Mutating a nanobody against an S1 motif domain

The target was the S1 motif domain of polyribonucleotide nucleotidyltransferase from Ehrlichia ruminantium.

Target sequence: GKVFDGTVIEIVKFGAFVSFLGGKRGLIHISEIKNEHINAVGSVISVNDKVKVLVIGIDREYVQLSMR

Starting nanobody, numbered sequentially along the chain: QVQLQESGGGLVQAGGSLRLSCTTSGFISKFAIISWFRQAPGEEREFVGAILGGGSRADYADSVEGRFTISRDNAKNTFYLQMNSLKTEDTAVYYCARYSGGYPGLRSSRSYDVWGQGTQVTVSS

Predicted complex (target, then binder):
């Protein structure tokens, strides 16, 4: 339930990878970037952007994040 | 334990099409990432494209964008690579793999922890 400061490290068609907490990585799915539908991740955020993220889940490989 | 198996490789003429399958033997969550890589002799594995287990959007290498499509059949534990407009430089062993979440990132083969055995694709002129 905590909000963290993160840095966008990679943009892909289905979302954005974000580094937070000193080296942890998570994925923000495209549906979790804004409260409205968007057609392209790069239209809203860019690599190296500082973003606020909420942890919404943990999959066995990486952390699921939200900007909503 | 997830296991991956590729199939559908073969010989095809340049300009032709081929569809590869990656069958999974375990649960793939909608948040897991499945990717296709390829390797020509003497070369490192090259990223082809990636899709989430939920199957909505795929990300592609520039060299195949517009020609290759990755998809999932929700009724089967199978991911597909549809290859159109094939070129001789597409000749390689094609692998599917599961992203481990690690450094350096999605496009590096070093970031994947489960690999299939590969299927040979040969494009003749």
């Amino acid at each position: 339930g905590k909000v963290f400061d993160g840095t966008v490290i990679e943009i892909v068609k289905f979302g954005a990878f974000v580094s937070f907490l000193g080296g942890k990585r998570g994925l923000i799915h495209i549906s979790e970037i804004k409260n409205e539908h968007i057609n392209a991740v790069g239209s809203v955020i860019s690599v190296n952007d500082k973003v606020k993220v909420l942890v919404i889940g943990i999959d066995r490989e990486y952390v699921q994040l939200s900007m909503r | 334990q997830v296991q991956l198996q590729e199939s559908g490789g073969g010989l095809v003429q340049a300009g032709g099409s081929l569809r590869l399958s990656c069958t999974t033997s375990g649960f793939i969550s909608k948040f897991a990432i499945i990717s296709w890589f390829r390797q020509a002799p003497g070369e490192e594995r090259e990223f082809v494209g990636a899709i989430l287990g939920g199957g909505s959007r795929a990300d592609y290498a520039d060299s195949v964008e517009g020609r290759f499509t990755i998809s999932r059949d929700n009724a089967k534990n199978t991911f597909y690579l549809q290859m159109n407009s094939l070129k001789t430089e597409d000749t390689a062993v094609y692998y599917c793999a599961r992203y481990s979440g690690g450094y350096p990132g999605l496009r590096s083969s070093r970031s994947y922890d489960v690999w299939g055995q590969g299927t040979q694709v040969t494009v003749s002129s």

All structures and binding outcomes here were predicted by computation, and none came from an assay.

1. The complex bearing binder mutations R57->D + D59->W + Y103->W was predicted to be far looser than with the starting design, the first incumbent. Binder R57 and D59, in CDR2, had lain against target K13 and F14 and hydrogen-bonded to the target's backbone. The variant could not be placed reliably, so blaming the loss of those contacts was only an inference.

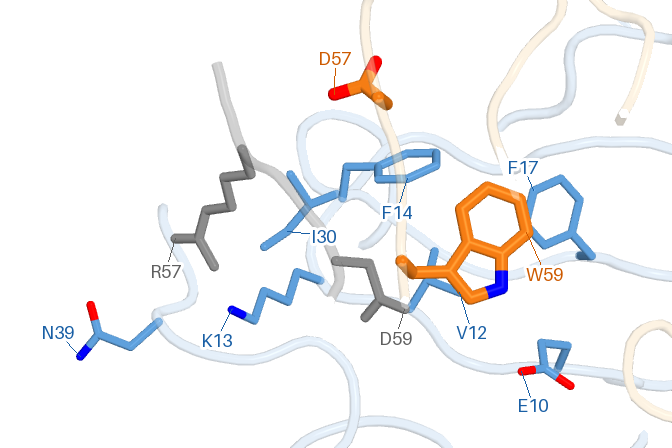
Binder D59->W + R57->D, with old side chains gray, new ones orange, and target residues including K13, F14 and N39 blue. Throughout, dashed lines are the polar contacts of just the one model drawn; a bond that most other predictions lack is treated as absent in the text.

2. Variant K30->R + G101->P had higher predicted affinity and became the incumbent. In CDR3, G101 had only grazed the target, whereas proline nestled against target E61 and Y62. Binder Y103 gained a backbone hydrogen bond to target R25, although binder R57 left target F14. Position 30 made no lasting contact either way, so proline's added surface and rigidity seemed the likelier cause.

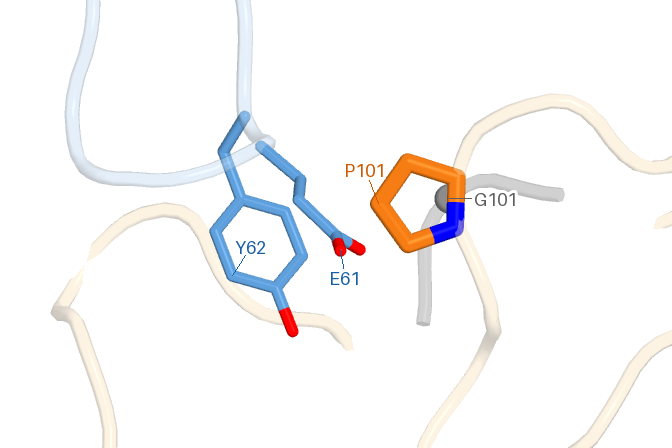
Binder G101->P beside target E61 and Y62.

3. On making L52->M + R57->I, recognition was expected to continue essentially unaltered, and the incumbent stayed. Methionine kept target F14 and reached L27, while isoleucine traded a hydrogen bond to the target's N39 backbone for packing against K13 and F14. Gains and losses may have cancelled.

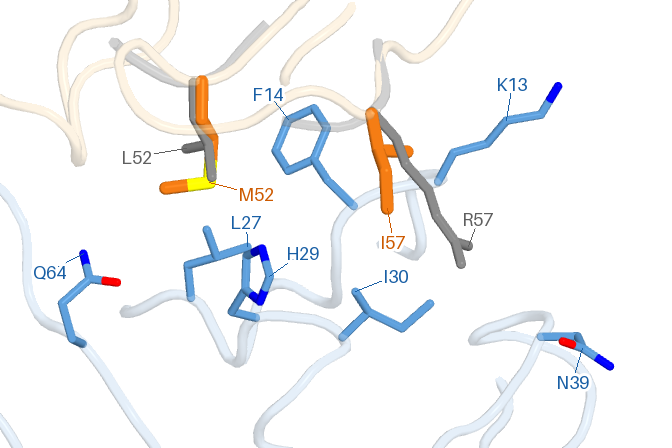
Binder L52->M + R57->I near target K13, F14, L27 and N39.

4. With F27->V + G102->Y in place, modelled binding was about the same as the incumbent's, and neither mutation was kept. The smaller valine lost target R60, while tyrosine reached target E61. Elsewhere, a hydrogen bond to target R25 appeared and one to the K13 backbone vanished, suggesting another even exchange.

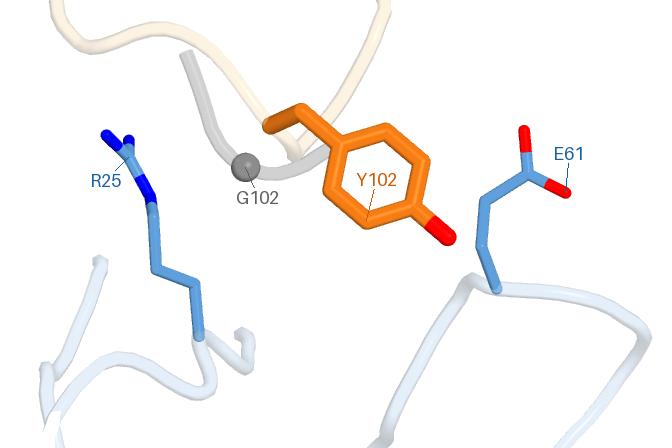
Binder G102->Y with target R25 and E61.

5. The complex bearing A32->R + R98->G + Y99->P was computed to be much looser than the incumbent's. Binder A32 had rested on target Y62, and binder Y99 on target F17. No trustworthy arrangement emerged, but adjacent glycine and proline could have reshaped the base of CDR3, besides removing an aromatic contact.

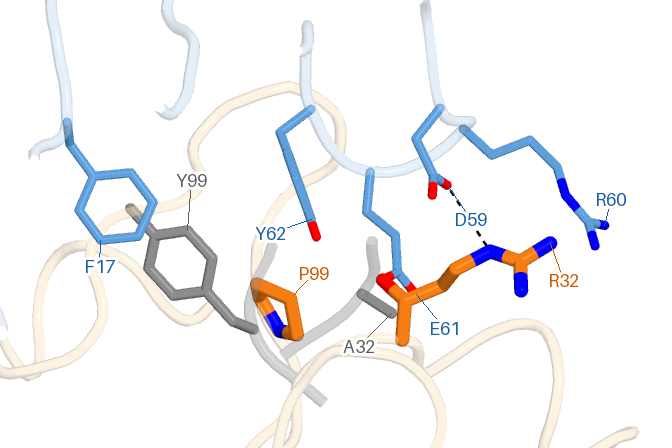
Binder A32->R + Y99->P near target F17, E61 and Y62.

6. Variant S56->W + A58->N + R98->L had far lower predicted affinity than the incumbent. Binder S56 had sat against target F14, where tryptophan may have been too bulky; the other two positions had made only glancing contact. Without a dependable model of the complex, the cause stayed open.

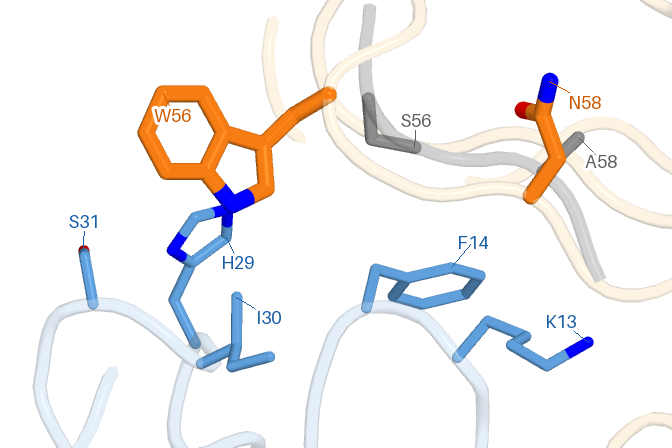
Binder S56->W + A58->N, overlaid on the earlier design's pose, near target K13, F14 and H29.

7. On making I33->L + D59->N, recognition was expected to deteriorate sharply, and the binder's placement became uncertain. Binder I33 had bridged target F14 and F17, and binder D59 had hydrogen-bonded to the target's K13 backbone. Both mutations looked conservative, yet altered branching or lost charge could have spoiled a close fit.

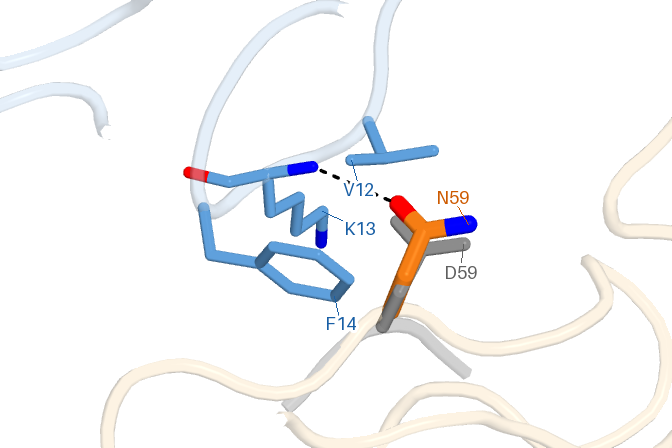
Binder D59->N beside target V12, K13 and F14.

8. With A32->S + Y99->F in place, predicted binding roughly matched that of the incumbent, which was retained. Serine loosened contact with target Y62, but phenylalanine engaged that residue while keeping target F17, and binder R98 gained a salt bridge to target E61. The hydroxyl of binder Y99 appeared dispensable here.

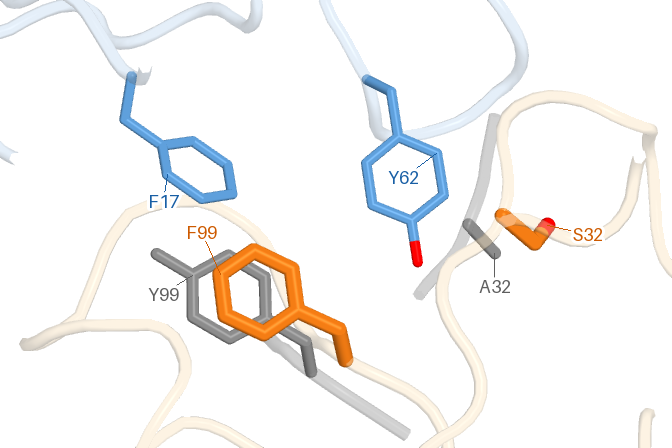
Binder A32->S + Y99->F with target F17 and Y62.

9. The complex bearing S29->H + Y99->W was predicted to be looser than the incumbent's. Histidine preserved the hydrogen bond to target D59, and tryptophan still met target F17. Binder Y103 lost its backbone bond to target R25, but other contacts formed, leaving the decline without a clear explanation.

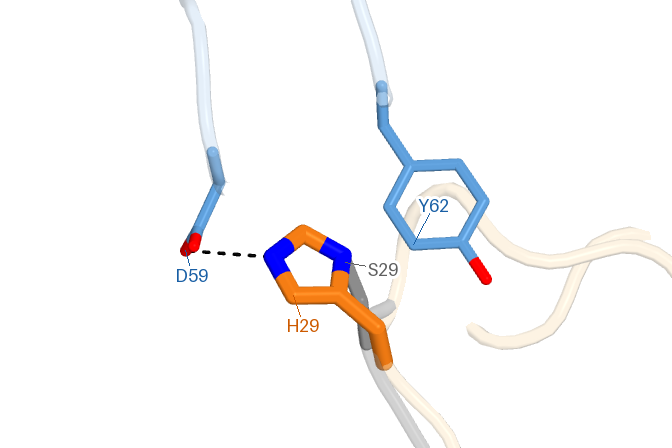
Binder S29->H beside target D59 and Y62.

10. Variant S29->K + G102->E + G105->D had much lower computed affinity than the incumbent. Lysine touched target D59 but lost serine's hydrogen bond to it. Replacing the glycines put binder E102 near target E61 and binder D105 near target E10, so repulsion between like charges plausibly contributed.

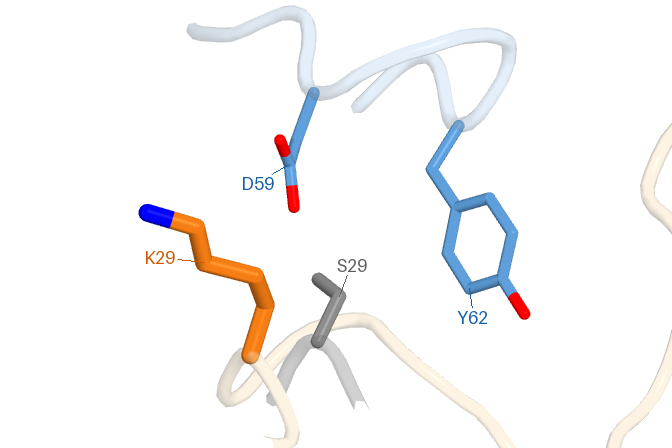
Binder S29->K with target D59 and Y62.

11. On making D59->L + P104->N, recognition was expected to worsen greatly, and no binding geometry could be trusted. Leucine's side chain could not reproduce aspartate's hydrogen bond to the target's K13 backbone. Removing proline, which had merely brushed target E10 and R25, may also have slackened CDR3.

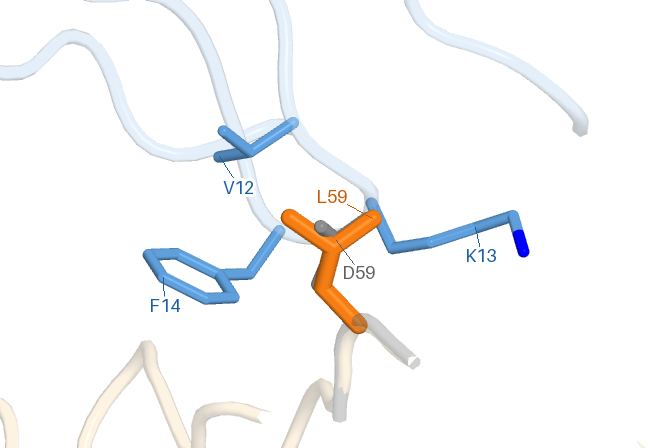
Binder D59->L, overlaid on the earlier design's pose, near target V12, K13 and F14.

12. With L52->M + R57->I + L106->A in place, predicted binding was stronger, and all three entered the incumbent. The first two repeated their contacts from round 3, where they had made little difference, so L106->A tipped the balance in this background. Alanine kept the backbone bond to target E10 and lay against F17 instead of V12. Its smaller size perhaps let the loop settle, since binder R107 gained a backbone bond to target E10, although binder Y103 lost its bond to target R25.

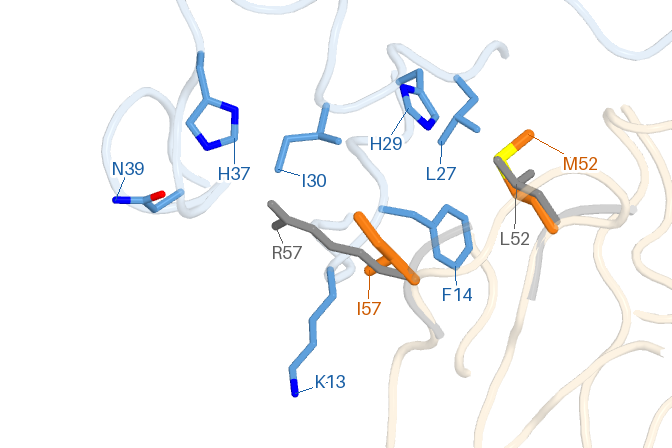
Binder L52->M + R57->I among target K13, F14, L27 and H29.

13. The complex bearing G102->A + Y103->W + G105->R was modelled as looser than the new incumbent's. Alanine made no stable contact, tryptophan only skimmed target R25 as tyrosine had, and arginine gained contacts with target I9 and E10. These changes did not explain the loss; the loop may have needed its glycines' flexibility.

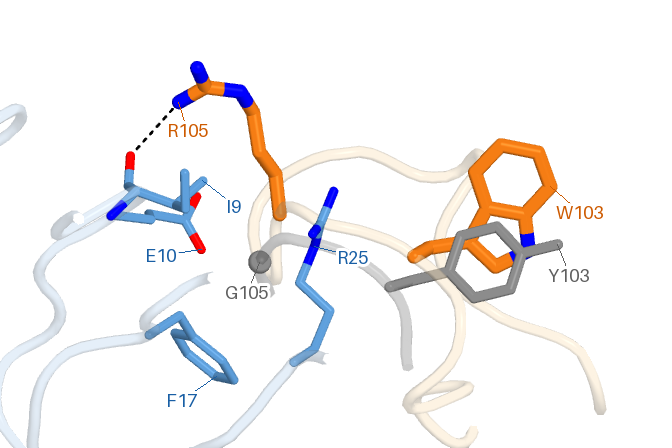
Binder Y103->W + G105->R near target I9, E10, F17 and R25.

14. Variant F31->T + A32->F + G102->D fell far below the incumbent in predicted affinity. In CDR1, F31 had covered target D59, Y62 and Q64. Threonine made hydrogen bonds there but lost Q64, while binder F32 met target E61 instead of Y62, and binder S29 lost its bond to target D59. The new polar contacts apparently could not replace the original fit.

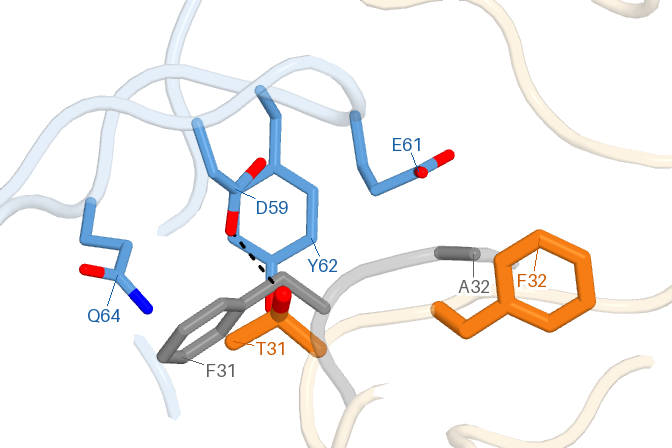
Binder F31->T + A32->F with target D59, E61, Y62 and Q64.

15. On making I57->L + Y103->M, recognition was expected to improve, and both were carried forward. Leucine lay against target K13 and F14 as isoleucine had, and methionine, like tyrosine, made only light contact. Binder G102 gained a backbone hydrogen bond to target R25, suggesting a better-seated loop, though neither mutation could be credited alone.

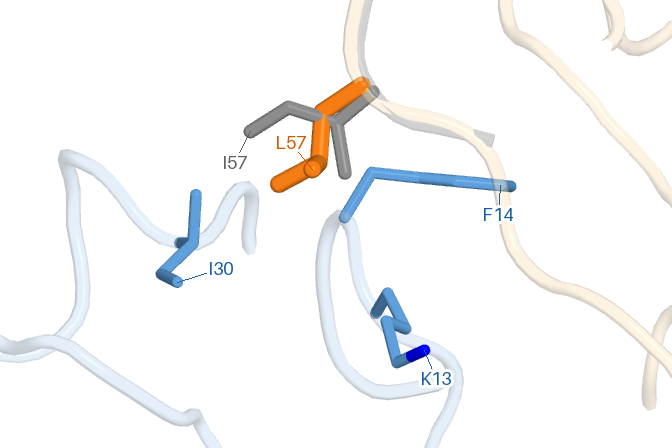
Binder I57->L beside target K13, F14 and I30.

16. With F31->K + A58->R + P104->L in place, computed binding was far weaker than the incumbent's. Lysine formed a salt bridge with target D59, yet binder F27, S29 and A32 lost their respective contacts with target R60, D59 and Y62. Leucine only grazed target R25, where proline had packed, and arginine added little. One salt bridge seemingly could not repay these losses.

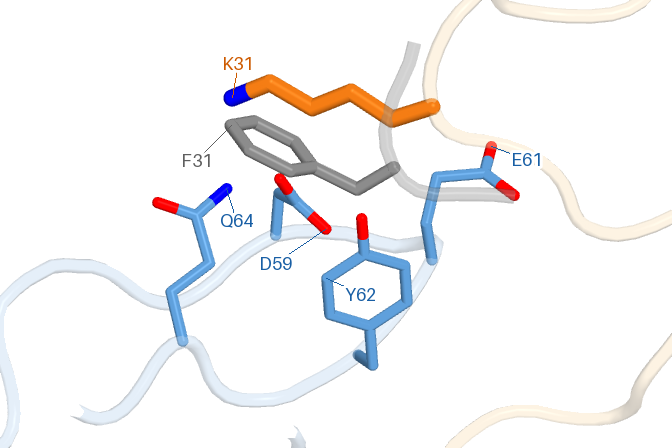
Binder F31->K near target D59, E61, Y62 and Q64.

17. The complex bearing F27->L + P104->S was predicted to be much looser than the incumbent's. Packing against target R60 and R25, respectively, faded to slight contact. Since losing the R60 contact had been tolerated in round 4, proline's removal was the stronger suspect, although it was never tested alone.

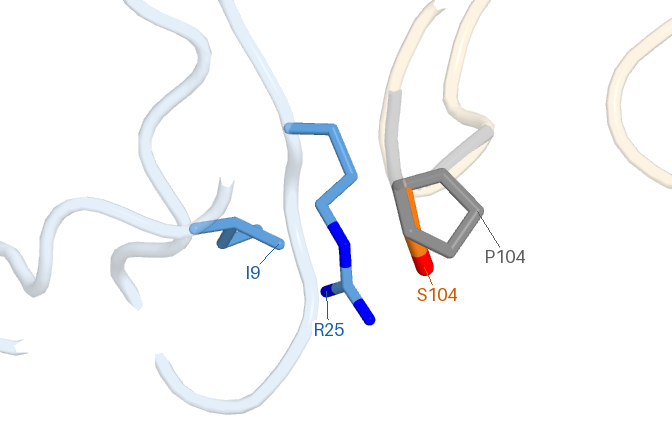
Binder P104->S with target I9 and R25.

The best design came from round 15 and was predicted to bind far better than the start. It carried K30->R + L52->M + R57->L + G101->P + Y103->M + L106->A.

Final sequence: QVQLQESGGGLVQAGGSLRLSCTTSGFISRFAIISWFRQAPGEEREFVGAIMGGGSLADYADSVEGRFTISRDNAKNTFYLQMNSLKTEDTAVYYCARYSPGMPGARSSRSYDVWGQGTQVTVSS

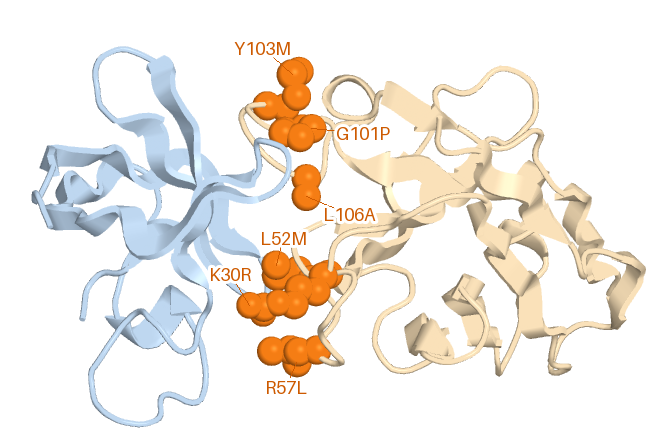
The final complex, with the target pale blue, the binder pale orange, and side chains differing from the start as orange spheres.

The predictions favored hydrophobic cover for target F14 and F17, supplied by binder I33, M52, L57, a small A106, and tyrosine or phenylalanine at 99. Beside this patch, target K13 was held by two binder acids, D59 at its backbone and E65 through a salt bridge. Around target D59, Y62 and Q64, the preferred binder residues were a hydrogen-bonding S29, an aromatic F31, a small residue at 32 and a rigid P101. Target E10 and R25 were met largely by the CDR3 backbone, with binder P104 resting against R25.

The predictions disfavored acidic binder residues near target E10 and E61. Every variant replacing binder F31, D59, R98 or P104 also fared far worse, so those residues seemed best preserved, although each was changed only alongside other mutations.